Side-chain changes in a minibinder against methionine aminopeptidase

The target is methionine aminopeptidase from Candidatus Shikimatogenerans, an enzyme of the family that removes the first methionine from new proteins. Its site is made mostly of loops, which mix aromatic and aliphatic side chains with polar and charged ones.

Target sequence: MFNLNKKFFSVYKSAKIASKLLGIISNYIKPGINGLFLEKIANNYIKDNNVKSAFLGYNKYPFNICVSINNEIIHGIPNKKIFKEGDIVTIDCGIIYKKYYSDCAYTFPIGNISLKNKKLLKVTKKSLYKAIKICYNNNYISNIGNIIYKYIKNNKFNVVTNYCGHGIGKKLHKDPNILNYGIKNTGKRLKNNIIISIEPISTVGKPYNYISKNNWTVKTIDKSYSAHFEHNILLINNSYKKLTTYKYINRNVYI

Starting binder, 64 residues: MTEEERRAVEAALELVRRAAAGEFSFELRREAMRLIGPQGMPAHQRLLAELERHGLEEEWHPLR

Here is the predicted structure of the unmutated complex.
């Protein structure tokens, strides 16, 4: 099937390791845990697998993972803040295996969460899978953002629009940008033999955001809760392959 | 567009012009995101258009 076995093997392996890291972290998702504890788990896993973090040192980012709680949209700094029943927590993991980057994220419930937040998580995750299903050669990139935006808005949530998916490969971020909004059938088209990250970001309230005093954590201005899901997708053979997977996530926190 | 949004957008577009003149850095991109994050989708669309005008849309990846 894939005639560049060494290249694609490393790509698949990188994505598998990142997906398993997300799965291992999921076993610790409960009230009373904090982001620094999860960071320690991630650090040990990365060391044990003889791989590198895609995030540590990237523009001086100081940790292996991002841990974004409730109204923290992305780039949450792991810290000692205790997870409480009702919180939602986004874990974003990135791995480098033999020069190939992978990047995936999942928003977890902490114990029992409100019906509204449960819907936020389900809708945001489903928008990602709806977008993945239309990733074929020559489709417009804008159709990805269009389907994400419409699905989330139709379910009465909002979309964070100033952060987006991207190309990925031997760099964490490269062409093309994969927006979470768009006008159907406009702009650039998807090409075969690229890897992209699709990462819808939603909010219960308004999507307006700011960067906190720590210079990394992006937060909603109105303090409403935000969800974020991300997969890496290989475009190949006029179709797609999902490189990352949620199958390793503990079923007790699977949304 | 409000006057506040116009000022934020124009400040962000100036950062893009500085990037095009060679002052390209993570800090400059982060400051642009600080300016447009409060303003919403039209502001982001204006930023992307300016980046495209200068051939920088591929250099301007989401921050991580």
């Amino acid at each position: 099937m894939f005639n560049l076995n060494k290249k694609f093997f490393s790509v698949y392996k990188s994505a598998k390791i990142a997906s398993k890291l997300l799965g291992i972290i999921s076993n610790y998702i409960k009230p009373g845990i904090n982001g620094l504890f999860l960071e320690k788990i991630a650090n040990n896993y990365i060391k044990d697998n003889n791989v590198k973090s895609a995030f540590l040192g990237y523009n001086k980012y100081p940790f292996n993972i991002c841990v974004s709680i409730n109204n923290e949209i992305i780039h949450g700094i792991p810290n000692k803040k205790i997870f409480k029943e009702g919180d939602i927590v986004t874990i974003d993991c990135g791995i480098i295996y033999k020069k190939y980057y992978s990047d995936c994220a999942y928003t977890f419930p902490i114990g029992n969460i409100s019906l509204k937040n449960k819907k936020l998580l389900k809708v945001t995750k489903k928008s990602l899978y709806k977008a993945i299903k239309i990733c074929y050669n020559n489709n417009y990139i804008s159709n990805i953002g269009n389907i994400i935006y419409k699905y989330i808005k139709n379910n009465k949530f909002n979309v964070v629009t100033n952060y987006c998916g991207h190309g990925i490969g031997k760099k964490l971020h490269k062409d093309p940008n994969i927006l979470n909004y768009g006008i159907k059938n406009t702009g650039k088209r998807l090409k075969n033999n690229i890897i992209i990250s699709i990462e819808p970001i939603s909010t219960v309230g308004k999507p307006y955001n700011y960067i906190s005093k720590n210079n990394w954590t992006v937060k909603t201005i109105d303090k409403s809760y935000s969800a974020h899901f991300e997969h890496n997708i290989l475009l190949i053979n006029n179709s797609y392959k999902k490189l990352t997977t949620y199958k390793y996530i503990n079923r007790n926190v699977y949304i | 567009m409000t006057e506040e949004e116009r000022r934020a957008v124009e400040a962000a577009l100036e950062l893009v012009r500085r990037a095009a003149a060679g002052e390209f850095s993570f800090e400059l991109r982060r400051e642009a995101m600080r300016l447009i994050g409060p303003q919403g989708m039209p502001a982001h669309q204006r930023l992307l258009a300016e980046l495209e005008r200068h051939g920088l849309e591929e250099e301007w990846h989401p921050l991580r």

Every structure and outcome here is computed, so each is a plausible estimate rather than a measurement.

1. What does R64E do to the binder's last residue, which forms salt bridges with target Asp92 and Asp103 and rests against His173? The modelled interaction gets much weaker, and the mutant has no reliable placement. An acid facing those aspartates probably turns attraction into repulsion.

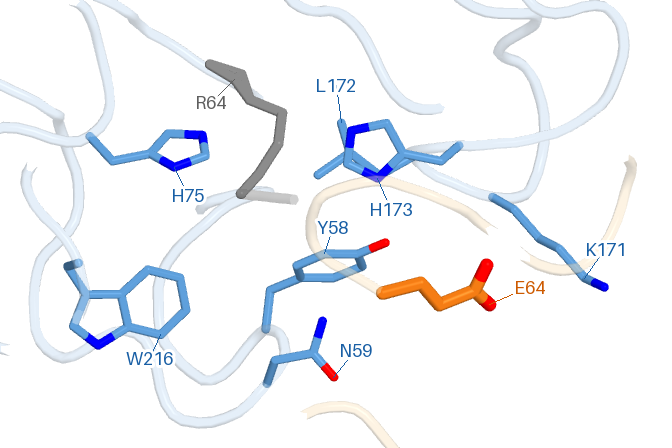
R64E laid onto the earlier pose, with the old side chain gray, the new one orange, and target residues including His75 and His173 blue. In every panel, a dashed line is a polar contact in that particular model; the text follows the consensus of the predictions, so the two can differ.

2. Binder Arg34, in helix 2, lies against target Ile211 and hydrogen-bonds to its backbone and to Asn215. How does R34K fare? It greatly weakens the predicted interaction, leaving the pose uncertain. Lysine keeps the charge, so arginine's reach and branched hydrogen-bonding group may be what counts.

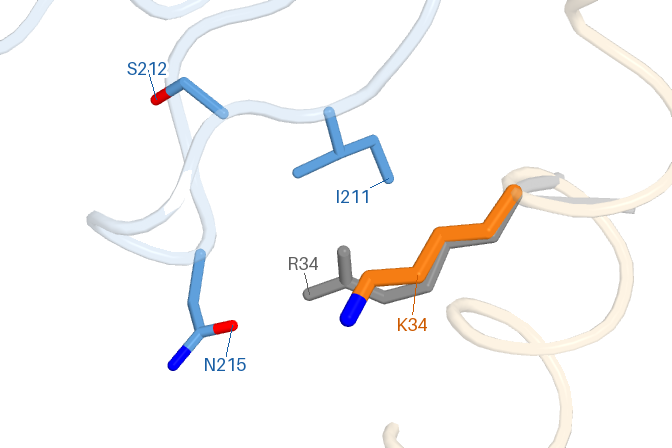
R34K beside target Ile211, Ser212 and Asn215.

3. What follows from P38G, where the binder's helix 2 proline touches target Ile221? The modelled interaction becomes far weaker, and no dependable pose emerges. Glycine removes the side chain and frees the backbone, either of which could unsettle this region.

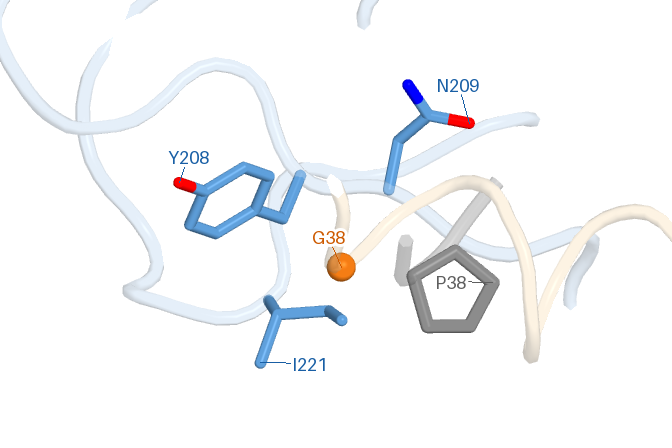
P38G near target Tyr208, Asn209 and Ile221.

4. And if P38T replaces that same proline against target Ile221? Predicted strength is about the same, so the starting design remains the incumbent. Threonine keeps the contact, perhaps because it is similarly compact. Binder His61 gains a hydrogen bond to target Asp175, while binder Arg34 loses its bonds to target Ile211 and Asn215.

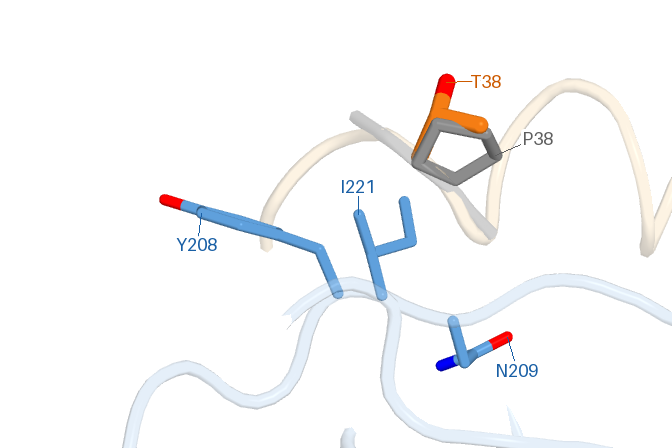
P38T near target Tyr208, Asn209 and Ile221.

5. Binder Phe26, in helix 2, sits against target Asn59 and Trp216. What comes of adding a hydroxyl through F26Y? The computed interaction is much weaker, with the binder's position in doubt. The hydroxyl may lack room or a hydrogen-bonding partner.

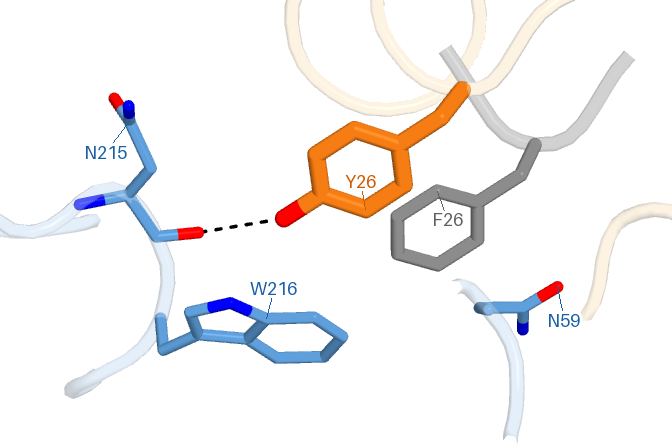
F26Y with target Asn59, Asn215 and Trp216.

6. How does Q45Y affect the binder's helix 3, where glutamine leans on target Tyr181? A large weakening is predicted, and the mutant cannot be placed with confidence. A rigid ring may be too bulky where a slender glutamine fits.

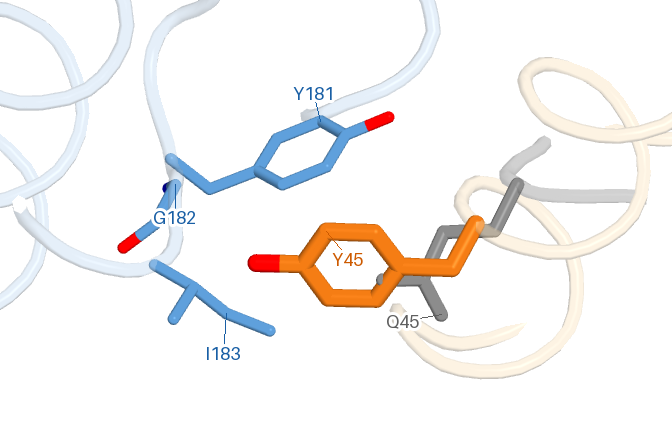
Q45Y beside target Tyr181, Gly182 and Ile183.

7. What happens when R34I replaces the binder arginine that engages target Ile211 and Asn215? The modelled interaction weakens sharply, without a trustworthy pose. Isoleucine's side chain cannot hydrogen-bond; together with the lysine mutant, this suggests that neither a nonpolar surface nor charge alone substitutes for arginine.

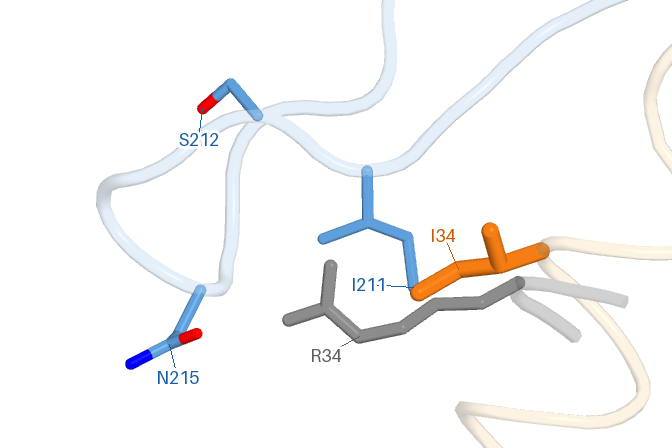
R34I beside target Ile211, Ser212 and Asn215.

8. Binder Leu63, in helix 4, only grazes target His75 and Tyr163. What does L63P do? It makes the predicted interaction far weaker and the pose unreliable. Proline lacks a backbone amide hydrogen and might distort the end of the helix, though losing leucine's shape could also matter.

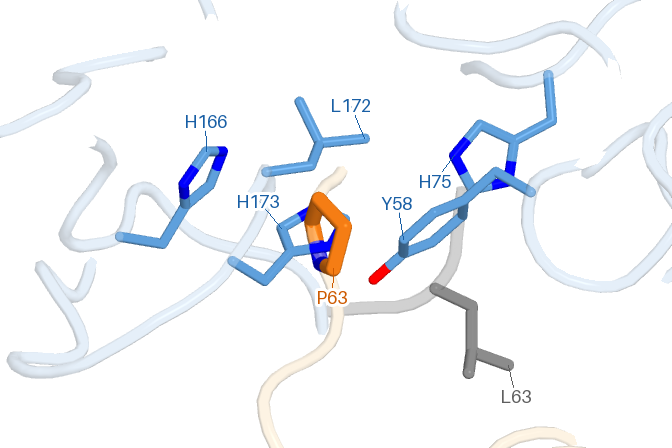
L63P laid onto the earlier pose, near target His75, His166 and His173.

9. How does F26L fare, exchanging the binder ring against target Asn59 and Trp216 for an aliphatic group? The modelled interaction is much weaker, and its geometry is unresolved. Given the tyrosine result, this position seems to prefer a flat ring without a polar tip.

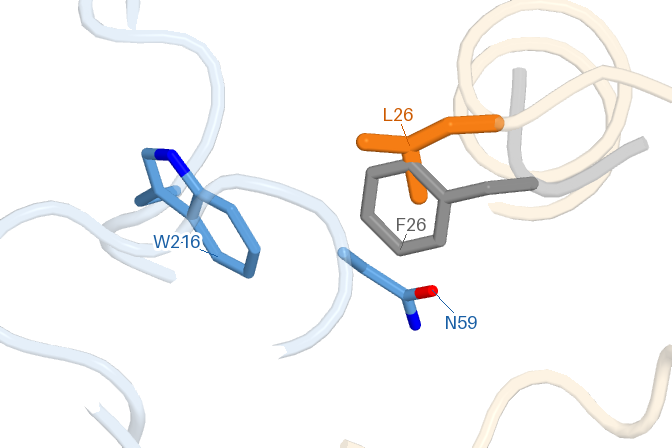
F26L with target Asn59 and Trp216.

10. Binder Gly37, in helix 2, shares a backbone-to-backbone hydrogen bond with target Asn209. What is the effect of G37S? Computed strength drops steeply, and no convincing pose remains. Even a small side chain may obstruct so close an approach of the backbones.

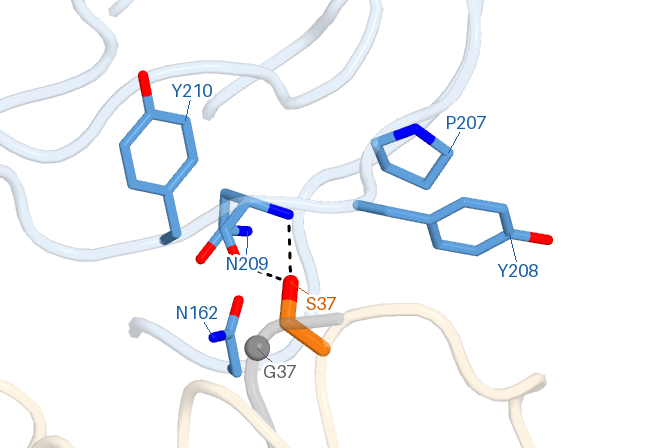
G37S near target Asn162, Tyr208 and Asn209.

11. What about L63V, at the binder leucine that brushes target His75 and Tyr163? The predicted interaction gets far weaker, with no settled placement. Valine and proline both suit a helix less well than leucine, a possible common cause; the light contacts do not explain the loss.

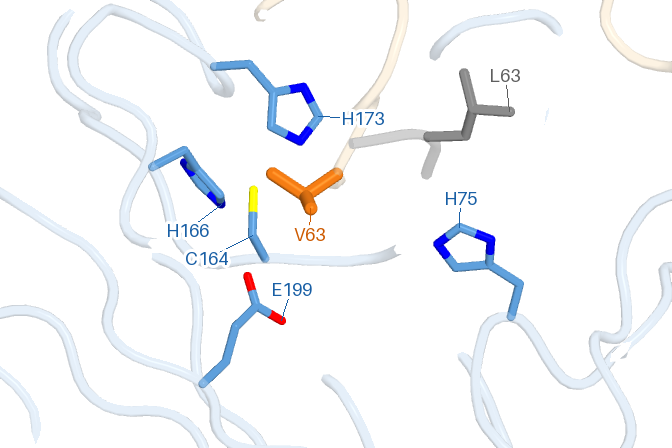
L63V near target His75, Cys164 and His173.

12. Binder Pro62, in helix 4, makes only glancing contact with target Cys164 and Asn177. Where does P62Q lead? The modelled interaction gets stronger, and this mutant becomes the incumbent. Gln62 lies against target Lys171 and hydrogen-bonds to it, while its backbone bonds to target Tyr58. Hydrogen bonds also appear from the backbone of binder Leu63 to target Asn59, and from binder Arg64 to the backbone of target Cys164. A flexible, polar residue probably lets the binder's end settle among these loops.

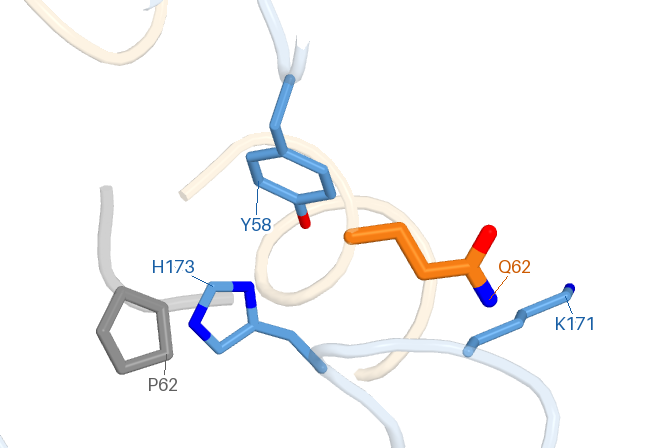
P62Q, with the old binder laid onto the new pose, beside target Tyr58, Lys171 and His173.

13. What does M41I do in the binder's helix 3, where methionine meets target Thr161 and Tyr181? Predicted strength is essentially unchanged, and the change is not kept. Isoleucine retains both contacts and adds target Tyr149, while hydrogen bonds around binder residues 61 to 63 rearrange. Either hydrophobic shape appears to suit this patch.

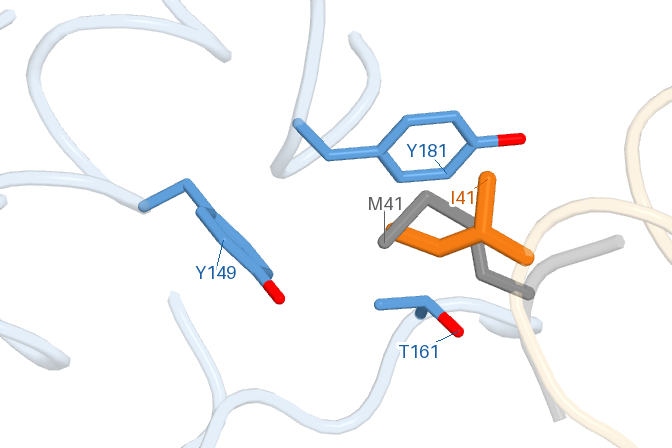
M41I with target Tyr149, Thr161 and Tyr181.

14. How does the incumbent respond to P38E, which puts an acid in place of the proline resting on target Ile221? The modelled interaction becomes much stronger, and P38E joins P62Q in the incumbent. Glu38 itself only skims target Tyr208, Asn209 and Ile221. Binder Arg29 now meets target Ile211 and hydrogen-bonds to the Asn215 backbone, and binder Phe26 trades target Asn59 for Asn215. Binder Met33 loses contact with target Asn162, as does binder Arg34 with target Ile211. Glutamate's own contacts do not explain the gain. It favors helices more than glycine, threonine or proline does and may help reseat helix 2, although the earlier mutants here lack P62Q.

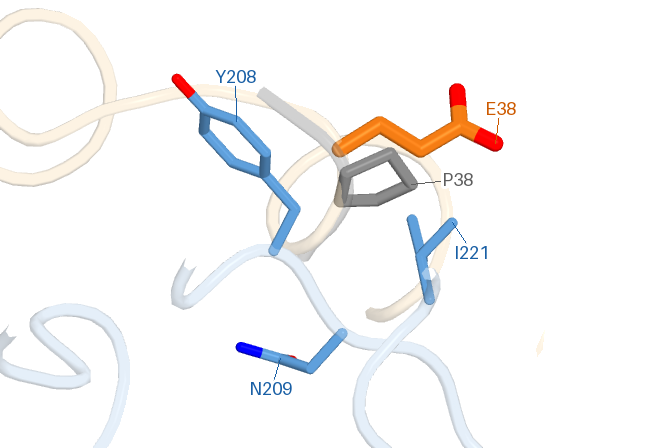
P38E near target Tyr208, Asn209 and Ile221.

15. Binder Ala32, in helix 2, has no consistent contact with the target. Does A32V matter? The computed interaction stays about level, and the incumbent keeps alanine. Valine finds no lasting partner either, which probably accounts for the indifference.

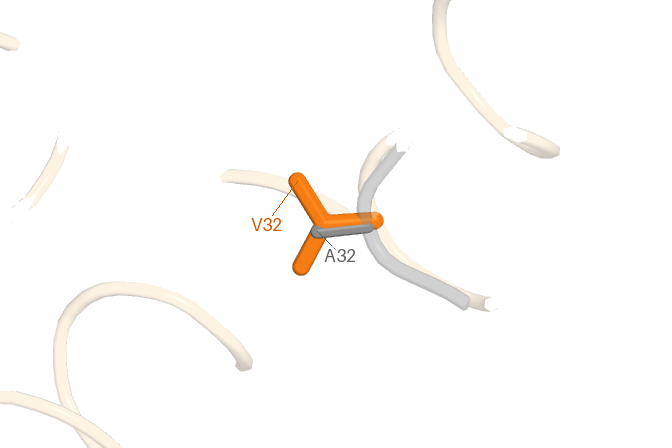
A32V, with no target residue close enough to be drawn.

16. In the incumbent, His61 of helix 4 lightly touches target Asn59 and Asn177. What results from H61R? The modelled interaction strengthens, and the change is kept. Arg61 lies along target His173 and Lys174 and forms a salt bridge with Asp175. Its length and dependable positive charge likely suit it to reaching that acid.

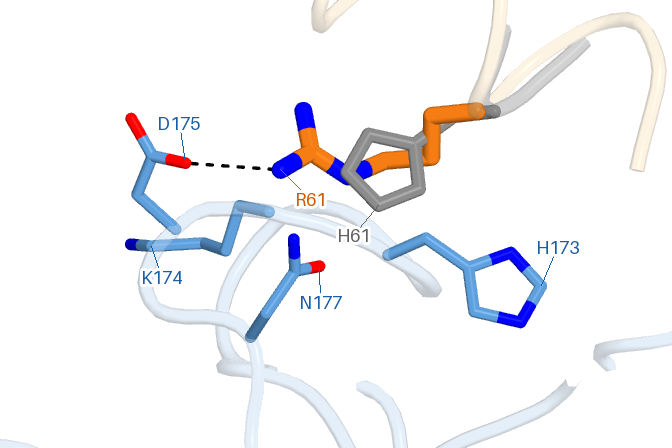
H61R with target His173, Lys174, Asp175 and Asn177.

The best design overall carries P38E, H61R and P62Q. Its interface is predicted with confidence, and its modelled interaction is much stronger than that of the start.

Final binder: MTEEERRAVEAALELVRRAAAGEFSFELRREAMRLIGEQGMPAHQRLLAELERHGLEEEWRQLR

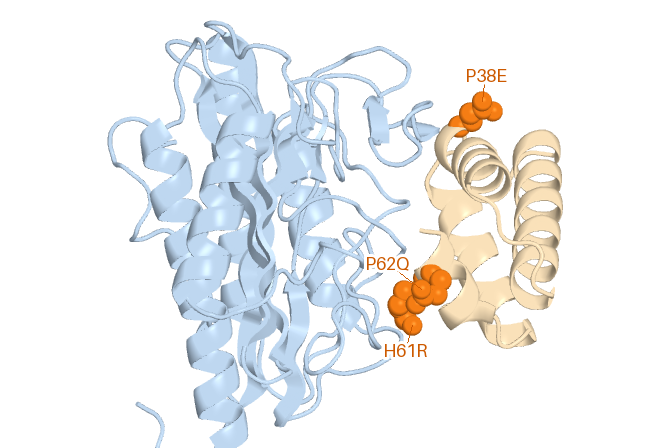
The final complex, with the target pale blue, the binder pale orange and the side chains changed by P38E, H61R and P62Q as orange spheres.

The predictions favor a binder whose helix 2 fits closely along the target from Asn209 to Trp216. This calls for phenylalanine at binder position 26, against target Trp216, and glycine at 37, for the backbone bond to target Asn209. Glutamate is preferred at 38, apparently for indirect reasons. Binder Arg29, Arg30 and Met33 cover target Ile211, though no mutant tests them.

In helix 3, the predictions favor methionine or isoleucine at 41 and glutamine over tyrosine at 45, both facing target Tyr181. Binder His44 hydrogen-bonds to target Thr161 and Asn162, and binder Leu48 meets target Leu179; these too are untested. Helix 4 does best with arginine at 61 for target Asp175, glutamine at 62 and leucine at 63.

Arginine is also worth keeping at binder positions 34 and 64, with the caution that this evidence comes from the starting design. In the final model, Arg34 is no longer a main contact, and Arg64 meets target Tyr163 and Asn177. The predictions argue against tyrosine or leucine at binder position 26, lysine or isoleucine at 34, serine at 37, glycine at 38, proline or valine at 63, and glutamate at 64.